A surface that mixes greasy, polar and charged side chains poses a chemical problem: a binder must cover the nonpolar parts without stranding the groups that need hydrogen bonds or counter-charges. Here that surface is formed by helices, a strand and loops of a DUF3316 domain-containing protein from Photobacterium, and the binder is a nanobody. Every structure and outcome below is a computer prediction, and none has been measured.

Target sequence: MNKLLVALTTLLISCSTFAFSWDSKQENINLTAGVSDSREGAYQLGRQFASNIEQSSPKKLKRTLGIYEYGLKTNSIQIDDSQIEVDEFSTAQGDVKYRAVVNVGYSYDIREANNR

Starting nanobody: QVQLVETGGGLVQAGGSLRLSCAASGRTISGMVMAWFRQAPGTEREFVALIKVLGDTEYADSVKGRFVISRDNDKNMAYLQMNSLKSEDTAIYYCGADVLPTGSNLDSPEEYDYWGQGTQVTVSS

Residues are numbered sequentially along each chain, not by an antibody convention. Mutations are always in the binder, and each trial is compared with the parent sequence, the best design up to that point.

## Trial 1

Problem: R27Q/D113N removes a charge from each of CDR1 and CDR3. The starting design has no reliable pose, so neither residue has known contacts. Does the pair cost any predicted binding?

Solution: Yes, predicted binding drops, and the parent sequence stays. The variant also lacks a reliable pose, so contacts cannot explain the loss.

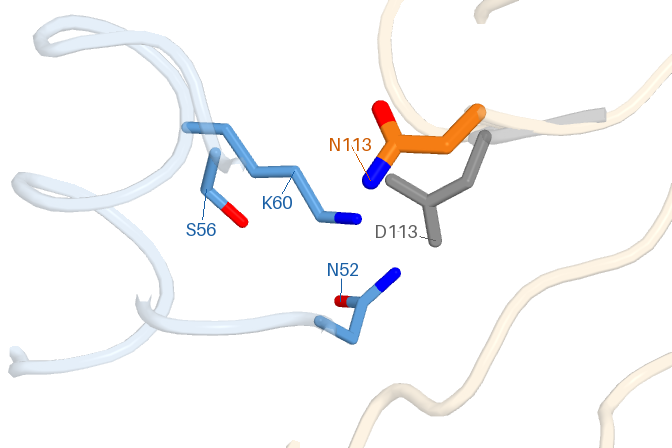
D113N near target N52, S56 and K60, with the old binder laid onto the new pose; in all close-ups the old side chain is gray, the new one orange and the target's residues blue. The close-ups each come from a single predicted structure, whose polar contacts are dashed; the text goes by what most predictions agree on, which may be fewer bonds.

## Trial 2

Problem: V99Q replaces a branched, nonpolar CDR3 residue, whose contacts are likewise unknown, with a longer amide. Does it weaken the modelled interaction?

Solution: No, the modelled interaction tightens, and V99Q is carried forward. A credible pose appears, with Q99 resting against the target's helical N52 and forming a backbone hydrogen bond to it. Glutamine probably suits this polar neighbour better than valine does.

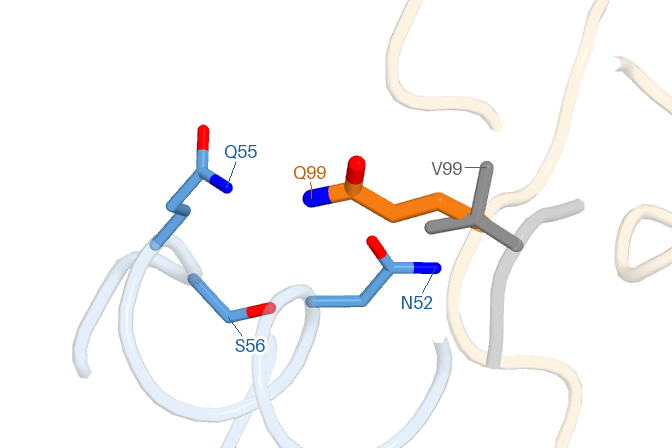
V99Q with target N52, Q55 and S56.

## Trial 3

Problem: In CDR3, T102 grazes target T64, and N105 has no lasting contact. True or false: T102G/N105Q strengthens predicted binding.

Solution: True, predicted binding improves, and both mutations are kept. G102 brushes target L31 and T64, while Q105 lies against target R63. The pose shifts, bringing binder R27, V53 and L54 onto target Q48, G34 and T32 respectively, although binder D113 stops packing against target K60. Glycine may let the loop settle while glutamine adds reach, but their effects cannot be separated.

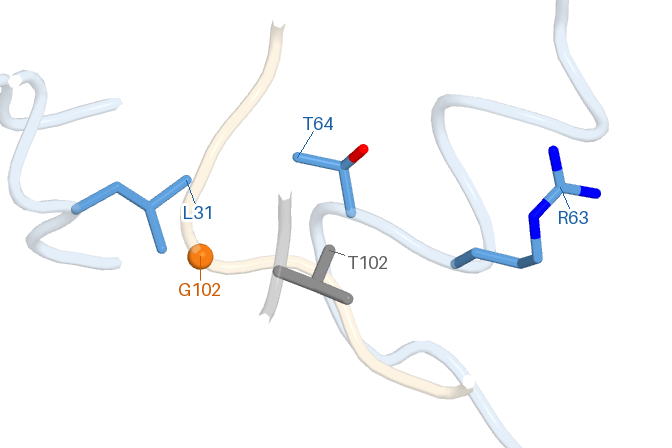
T102G with target L31, R63 and T64.

## Trial 4

Problem: In CDR3, D98 forms a salt bridge with target K60. E111 makes a backbone hydrogen bond to K60, and both packs and forms a salt bridge with target R63. Is D98L/E111Y predicted to be harmful or helpful?

Solution: Very harmful, apparently, and the pair is discarded. No dependable pose remains. Removing two carboxylates opposite a positively charged helix is the likely cause, though either mutation could dominate.

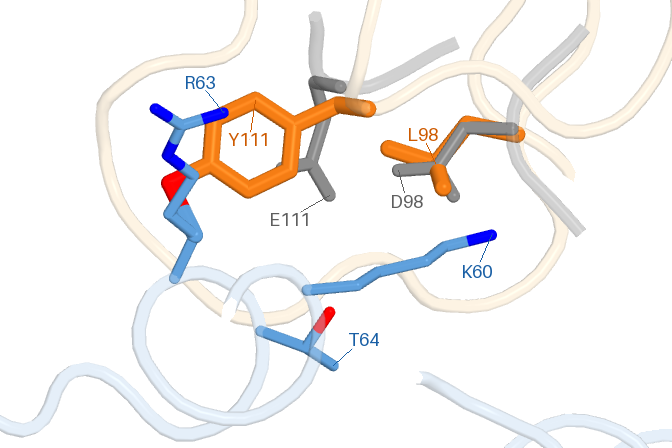
E111Y and D98L with target K60, R63 and T64.

## Trial 5

Problem: L100 in CDR3 nestles among target F49, N52, I53, K60 and T64, all helical residues. Explain what L100M does to predicted binding.

Solution: It impairs predicted binding, so leucine stays. M100 keeps those neighbours, reaches target S56 and adds a backbone hydrogen bond to T64. However, binder Q99 loses its hydrogen bond to N52, and binder P101 leaves target A33 and F49. Accommodating the longer side chain seems to displace the adjacent loop residues.

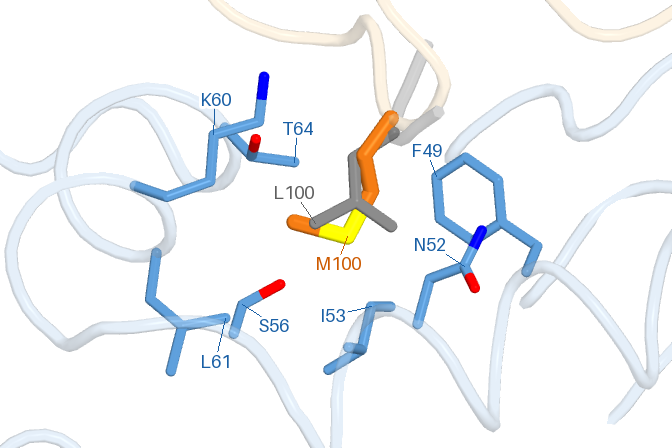
L100M with target F49, N52, I53, S56, K60, L61 and T64.

## Trial 6

Problem: Binder D98 and D113 both form salt bridges with target K60. Does the D98Y/D113E variant retain less predicted affinity than the parent sequence?

Solution: Yes, it is predicted to retain far less, and it is dropped. The pose becomes uncertain. Tyrosine removes one charge and glutamate moves the other outward, which plausibly disrupts the pairing with the lysine. Both heavy losses so far involve replacing D98, though never alone.

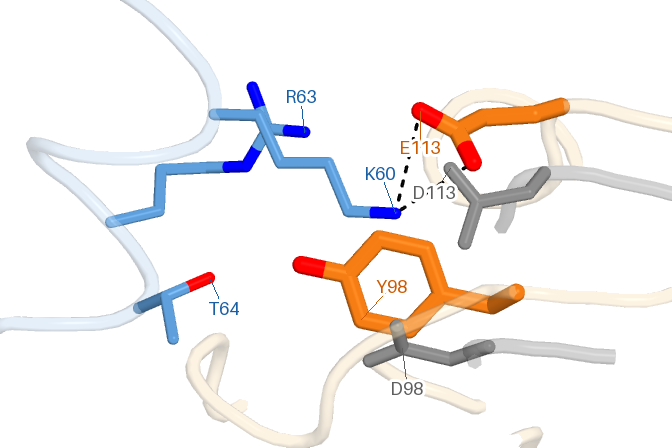
D113E and D98Y with target K60, R63 and T64.

## Trial 7

Problem: R27 in CDR1 leans on the target's helical Q48. Does R27K, which keeps the positive charge, cost any predicted binding?

Solution: There is no real cost; predicted binding holds, and the parent sequence stays. K27 trades the Q48 contact for a hydrogen bond to target N52, perhaps an even exchange between two neighbouring amides.

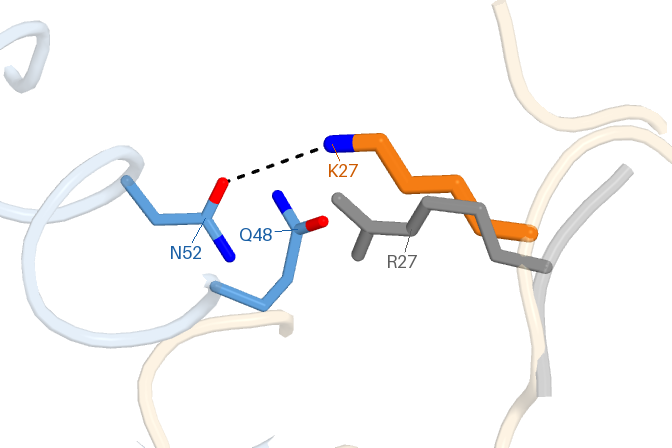
R27K with target Q48 and N52.

## Trial 8

Problem: S30 in CDR1 lightly touches target G34 and L45, while V53 in CDR2 sits against G34 on the strand. Does S30G/V53T weaken the modelled interaction?

Solution: Yes, the modelled interaction weakens sharply, and neither mutation is kept. The binder has no convincing pose. Threonine resembles valine in shape but may bring an unsatisfied hydroxyl to the strand; the glycine could also be responsible.

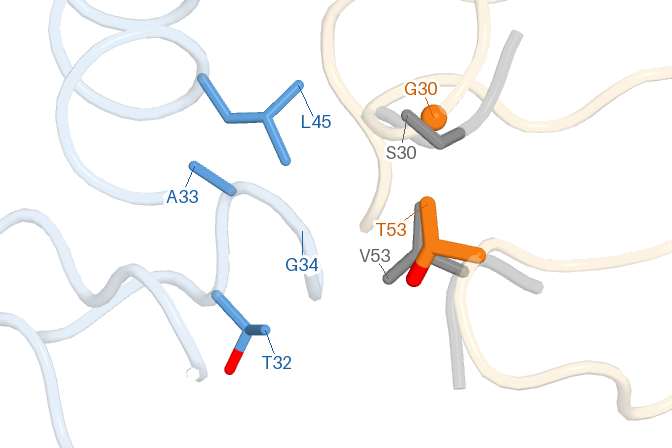
V53T and S30G with target T32, A33, G34 and L45.

## Trial 9

Problem: G102 in CDR3 makes only glancing contact with target L31 and T64. True or false: G102A strengthens predicted binding.

Solution: False; predicted binding gets weaker, so glycine stays. One added methyl group leaves the pose unreliable. The loop may have no room for it, or may need a backbone conformation that glycine adopts more easily.

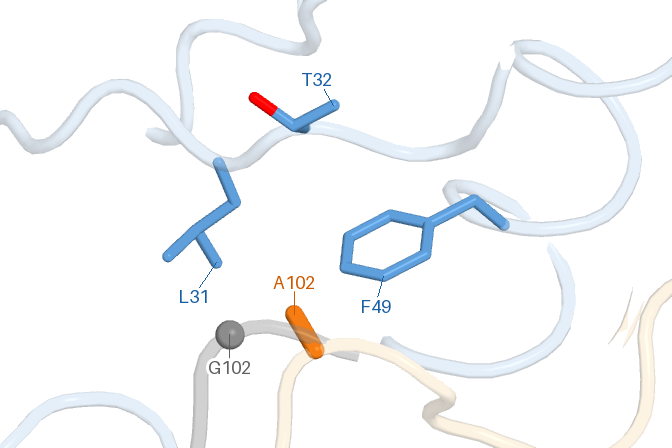
G102A with target L31, T32 and F49.

## Trial 10

Problem: Binder S30 skims target G34 and L45. S104 in CDR3 hydrogen-bonds to the backbone of target R63, including a backbone-to-backbone bond, and to target Y68. Is S30Q/S104G predicted to be harmful or helpful?

Solution: Strongly harmful, apparently, and the parent sequence stays. No trustworthy pose is found. Glutamine may crowd position 30, while glycine removes a hydroxyl and may loosen CDR3; the trial cannot distinguish these explanations.

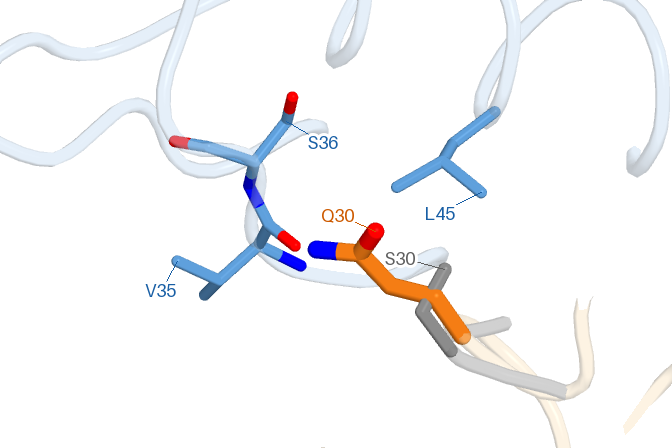
S30Q with target V35, S36 and L45, the variant laid onto the earlier design's pose.

## Trial 11

Problem: L54 in CDR2 rests on target T32, and Q105 in CDR3 on target R63. Explain what L54D/Q105P does to predicted binding.

Solution: It impairs predicted binding and is set aside. D54 contacts target V35 instead, and P105 has no stable partner. Binder R27 leaves target Q48 and binder P101 leaves target A33, although a like-charge approach between binder D74 and target D37 also disappears. A carboxylate is probably a poor substitute for leucine against the strand, and proline may distort CDR3.

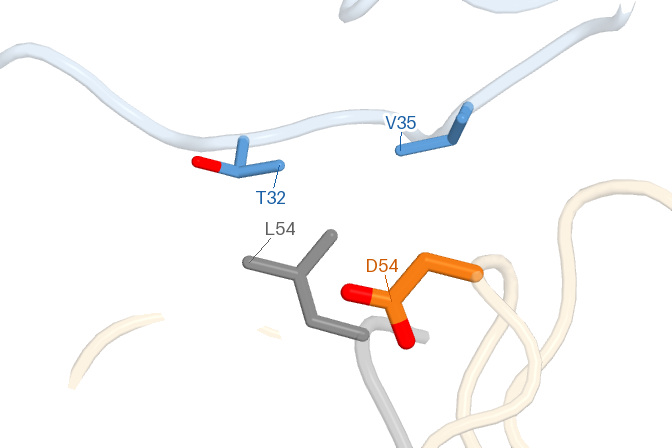
L54D with target T32 and V35.

## Trial 12

Problem: Binder L100 still contacts target F49, N52, I53, K60 and T64. Does the L100A variant retain less predicted affinity than the parent sequence?

Solution: No, it is predicted to hold more, and L100A is adopted. A100 gives up leucine's packing and forms a backbone hydrogen bond to T64. Binder R27, V53 and P101 also stop packing on target Q48, G34 and A33 respectively, so the contacts alone do not explain the gain. Methionine made a backbone bond to T64 too, yet fared worse, suggesting that a small side chain lets the loop fit with less strain.

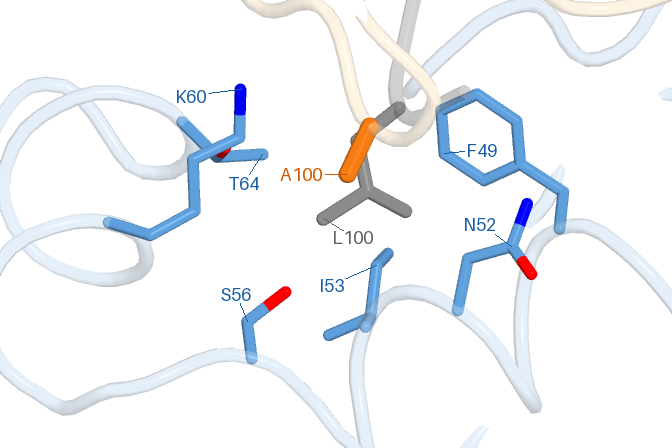
L100A with target F49, N52, I53, S56, K60 and T64.

## Trial 13

Problem: Binder V53 now just brushes target T32, A33 and G34, and binder D113 forms a salt bridge with target K60. Does V53I/D113F cost any predicted binding?

Solution: Yes, much predicted binding is lost, and the pair is rejected. The pose is no longer dependable. Phenylalanine cannot replace the salt bridge, and isoleucine may crowd the strand.

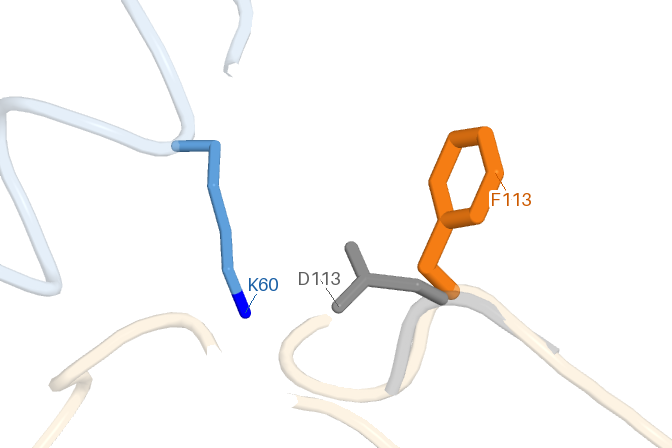
D113F with target K60, the variant laid onto the earlier design's pose.

## Trial 14

Problem: In CDR2, V53 grazes target T32, A33 and G34, while L54 lies on T32 and G34. Does V53I/L54K weaken the modelled interaction?

Solution: Yes, the modelled interaction weakens greatly, and the parent sequence stays. There is no reliable pose. Lysine puts a charge where leucine covered uncharged strand residues, which may be costly. V53I is also suspect, since it appears in the previous trial too.

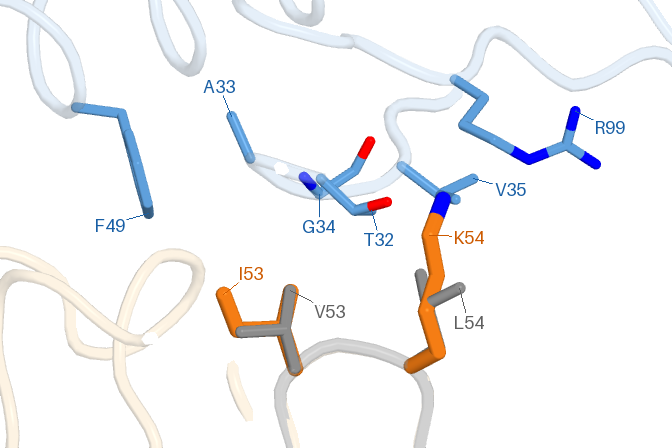
L54K and V53I with target T32, A33, G34, V35, F49 and R99, the variant laid onto the earlier design's pose.

## Trial 15

Problem: In CDR3, G103 has no lasting contact, and S104 now only skims target R63 and Y68. True or false: G103L/S104R strengthens predicted binding.

Solution: True, predicted binding improves, and both mutations go forward. L103 settles on the strand's I29 and L31. R104 finds no stable partner, and binder E110 loses a salt bridge to R63. Leucine covering two hydrophobic target side chains is the likeliest source of the gain, though it is not tested alone.

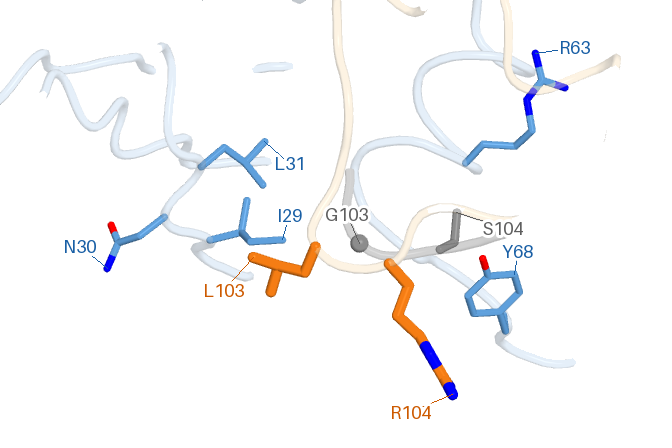
G103L and S104R with target I29, N30, L31, R63 and Y68.

## Trial 16

Problem: In CDR1, R27 now hydrogen-bonds to target N52, and S30 rests against target L45. Is R27Q/S30G predicted to be harmful or helpful?

Solution: Helpful, apparently, and both are kept. Q27 preserves the N52 bond and also lies against target Q48, while G30 lightly touches target A33, G34 and L45. Binder D113 regains its packing on target K60. An amide among amides and a smaller residue at 30 may seat CDR1 better. Each mutation appeared earlier in a losing pair, so its partner there, or the surrounding sequence, probably mattered.

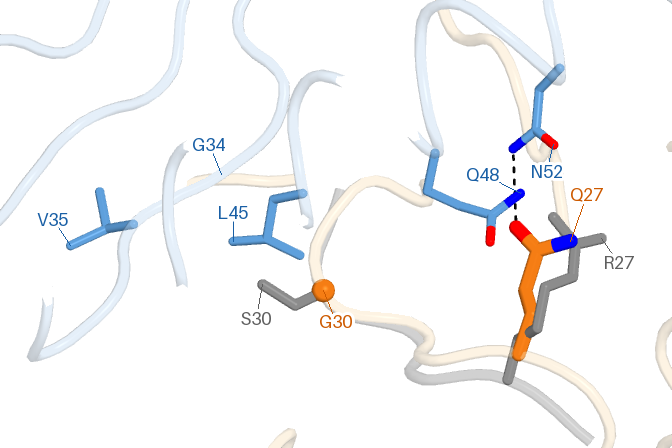
S30G and R27Q with target G34, V35, L45, Q48 and N52.

## Trial 17

Problem: In CDR3, L103 covers target I29 and L31, and E110 makes a backbone hydrogen bond to target R63. Explain what L103W/E110W does to predicted binding.

Solution: It severely impairs predicted binding, and the parent sequence stays. Neither tryptophan keeps a consistent contact. The large rings may not fit where leucine and glutamate did, and the pair also removes a negative charge near the basic helix.

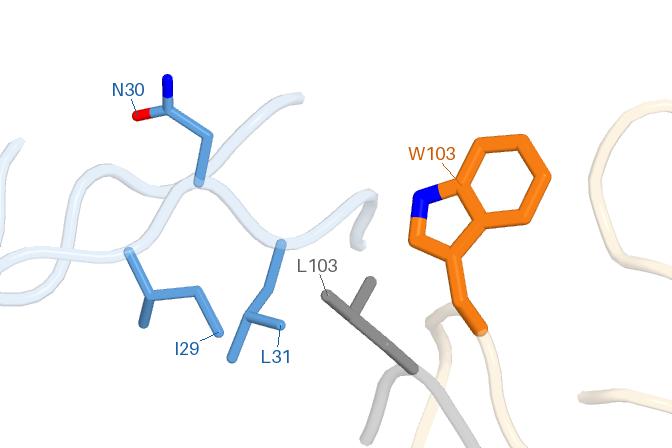
L103W with target I29, N30 and L31.

## What this target wants

The best design is that of trial 16, carrying R27Q/S30G/V99Q/L100A/T102G/G103L/S104R/N105Q. Its interface is modelled with confidence, and its predicted binding is far better than that of the starting nanobody.

Final nanobody: QVQLVETGGGLVQAGGSLRLSCAASGQTIGGMVMAWFRQAPGTEREFVALIKVLGDTEYADSVKGRFVISRDNDKNMAYLQMNSLKSEDTAIYYCGADQAPGLRQLDSPEEYDYWGQGTQVTVSS

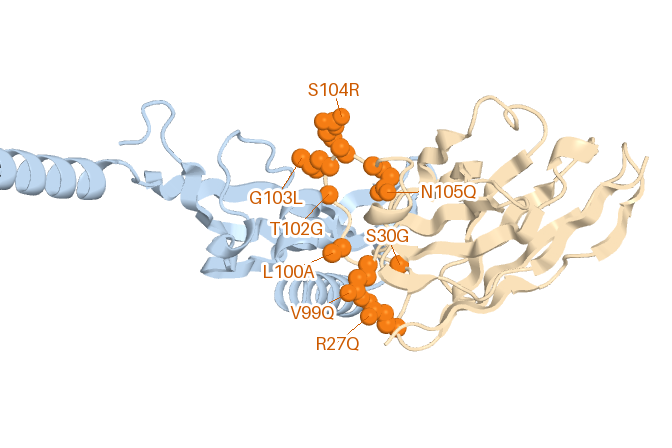
The final complex, with the target pale blue, the binder pale orange and side chains that differ from the start shown as orange spheres.

The predictions favor a binder that grips mainly through CDR3 and matches each patch in turn. At the basic helix they favor acidic residues: binder D98 and D113 form salt bridges with target K60, while binder E110 and E111 make backbone hydrogen bonds to R63 and K60 respectively. At the target's amides they favor glutamine, with binder Q99 meeting N52 and Q27 meeting both Q48 and N52. Nonpolar contact comes from binder P101 on target F49, L103 on I29 and L31, and L54 on T32.

Small residues are favored at the tip of CDR3: alanine at 100, with its backbone bond to target T64, and glycine at 102. These two and Q99 are the preferences supported by single mutations; most others are inferred from pairs.

The predictions argue against methionine at binder position 100 and even a methyl group at 102. Less directly, they argue against replacing the acids at 98, 111 and 113, altering V53, putting a charge at 54, or placing tryptophan at 103 and 110.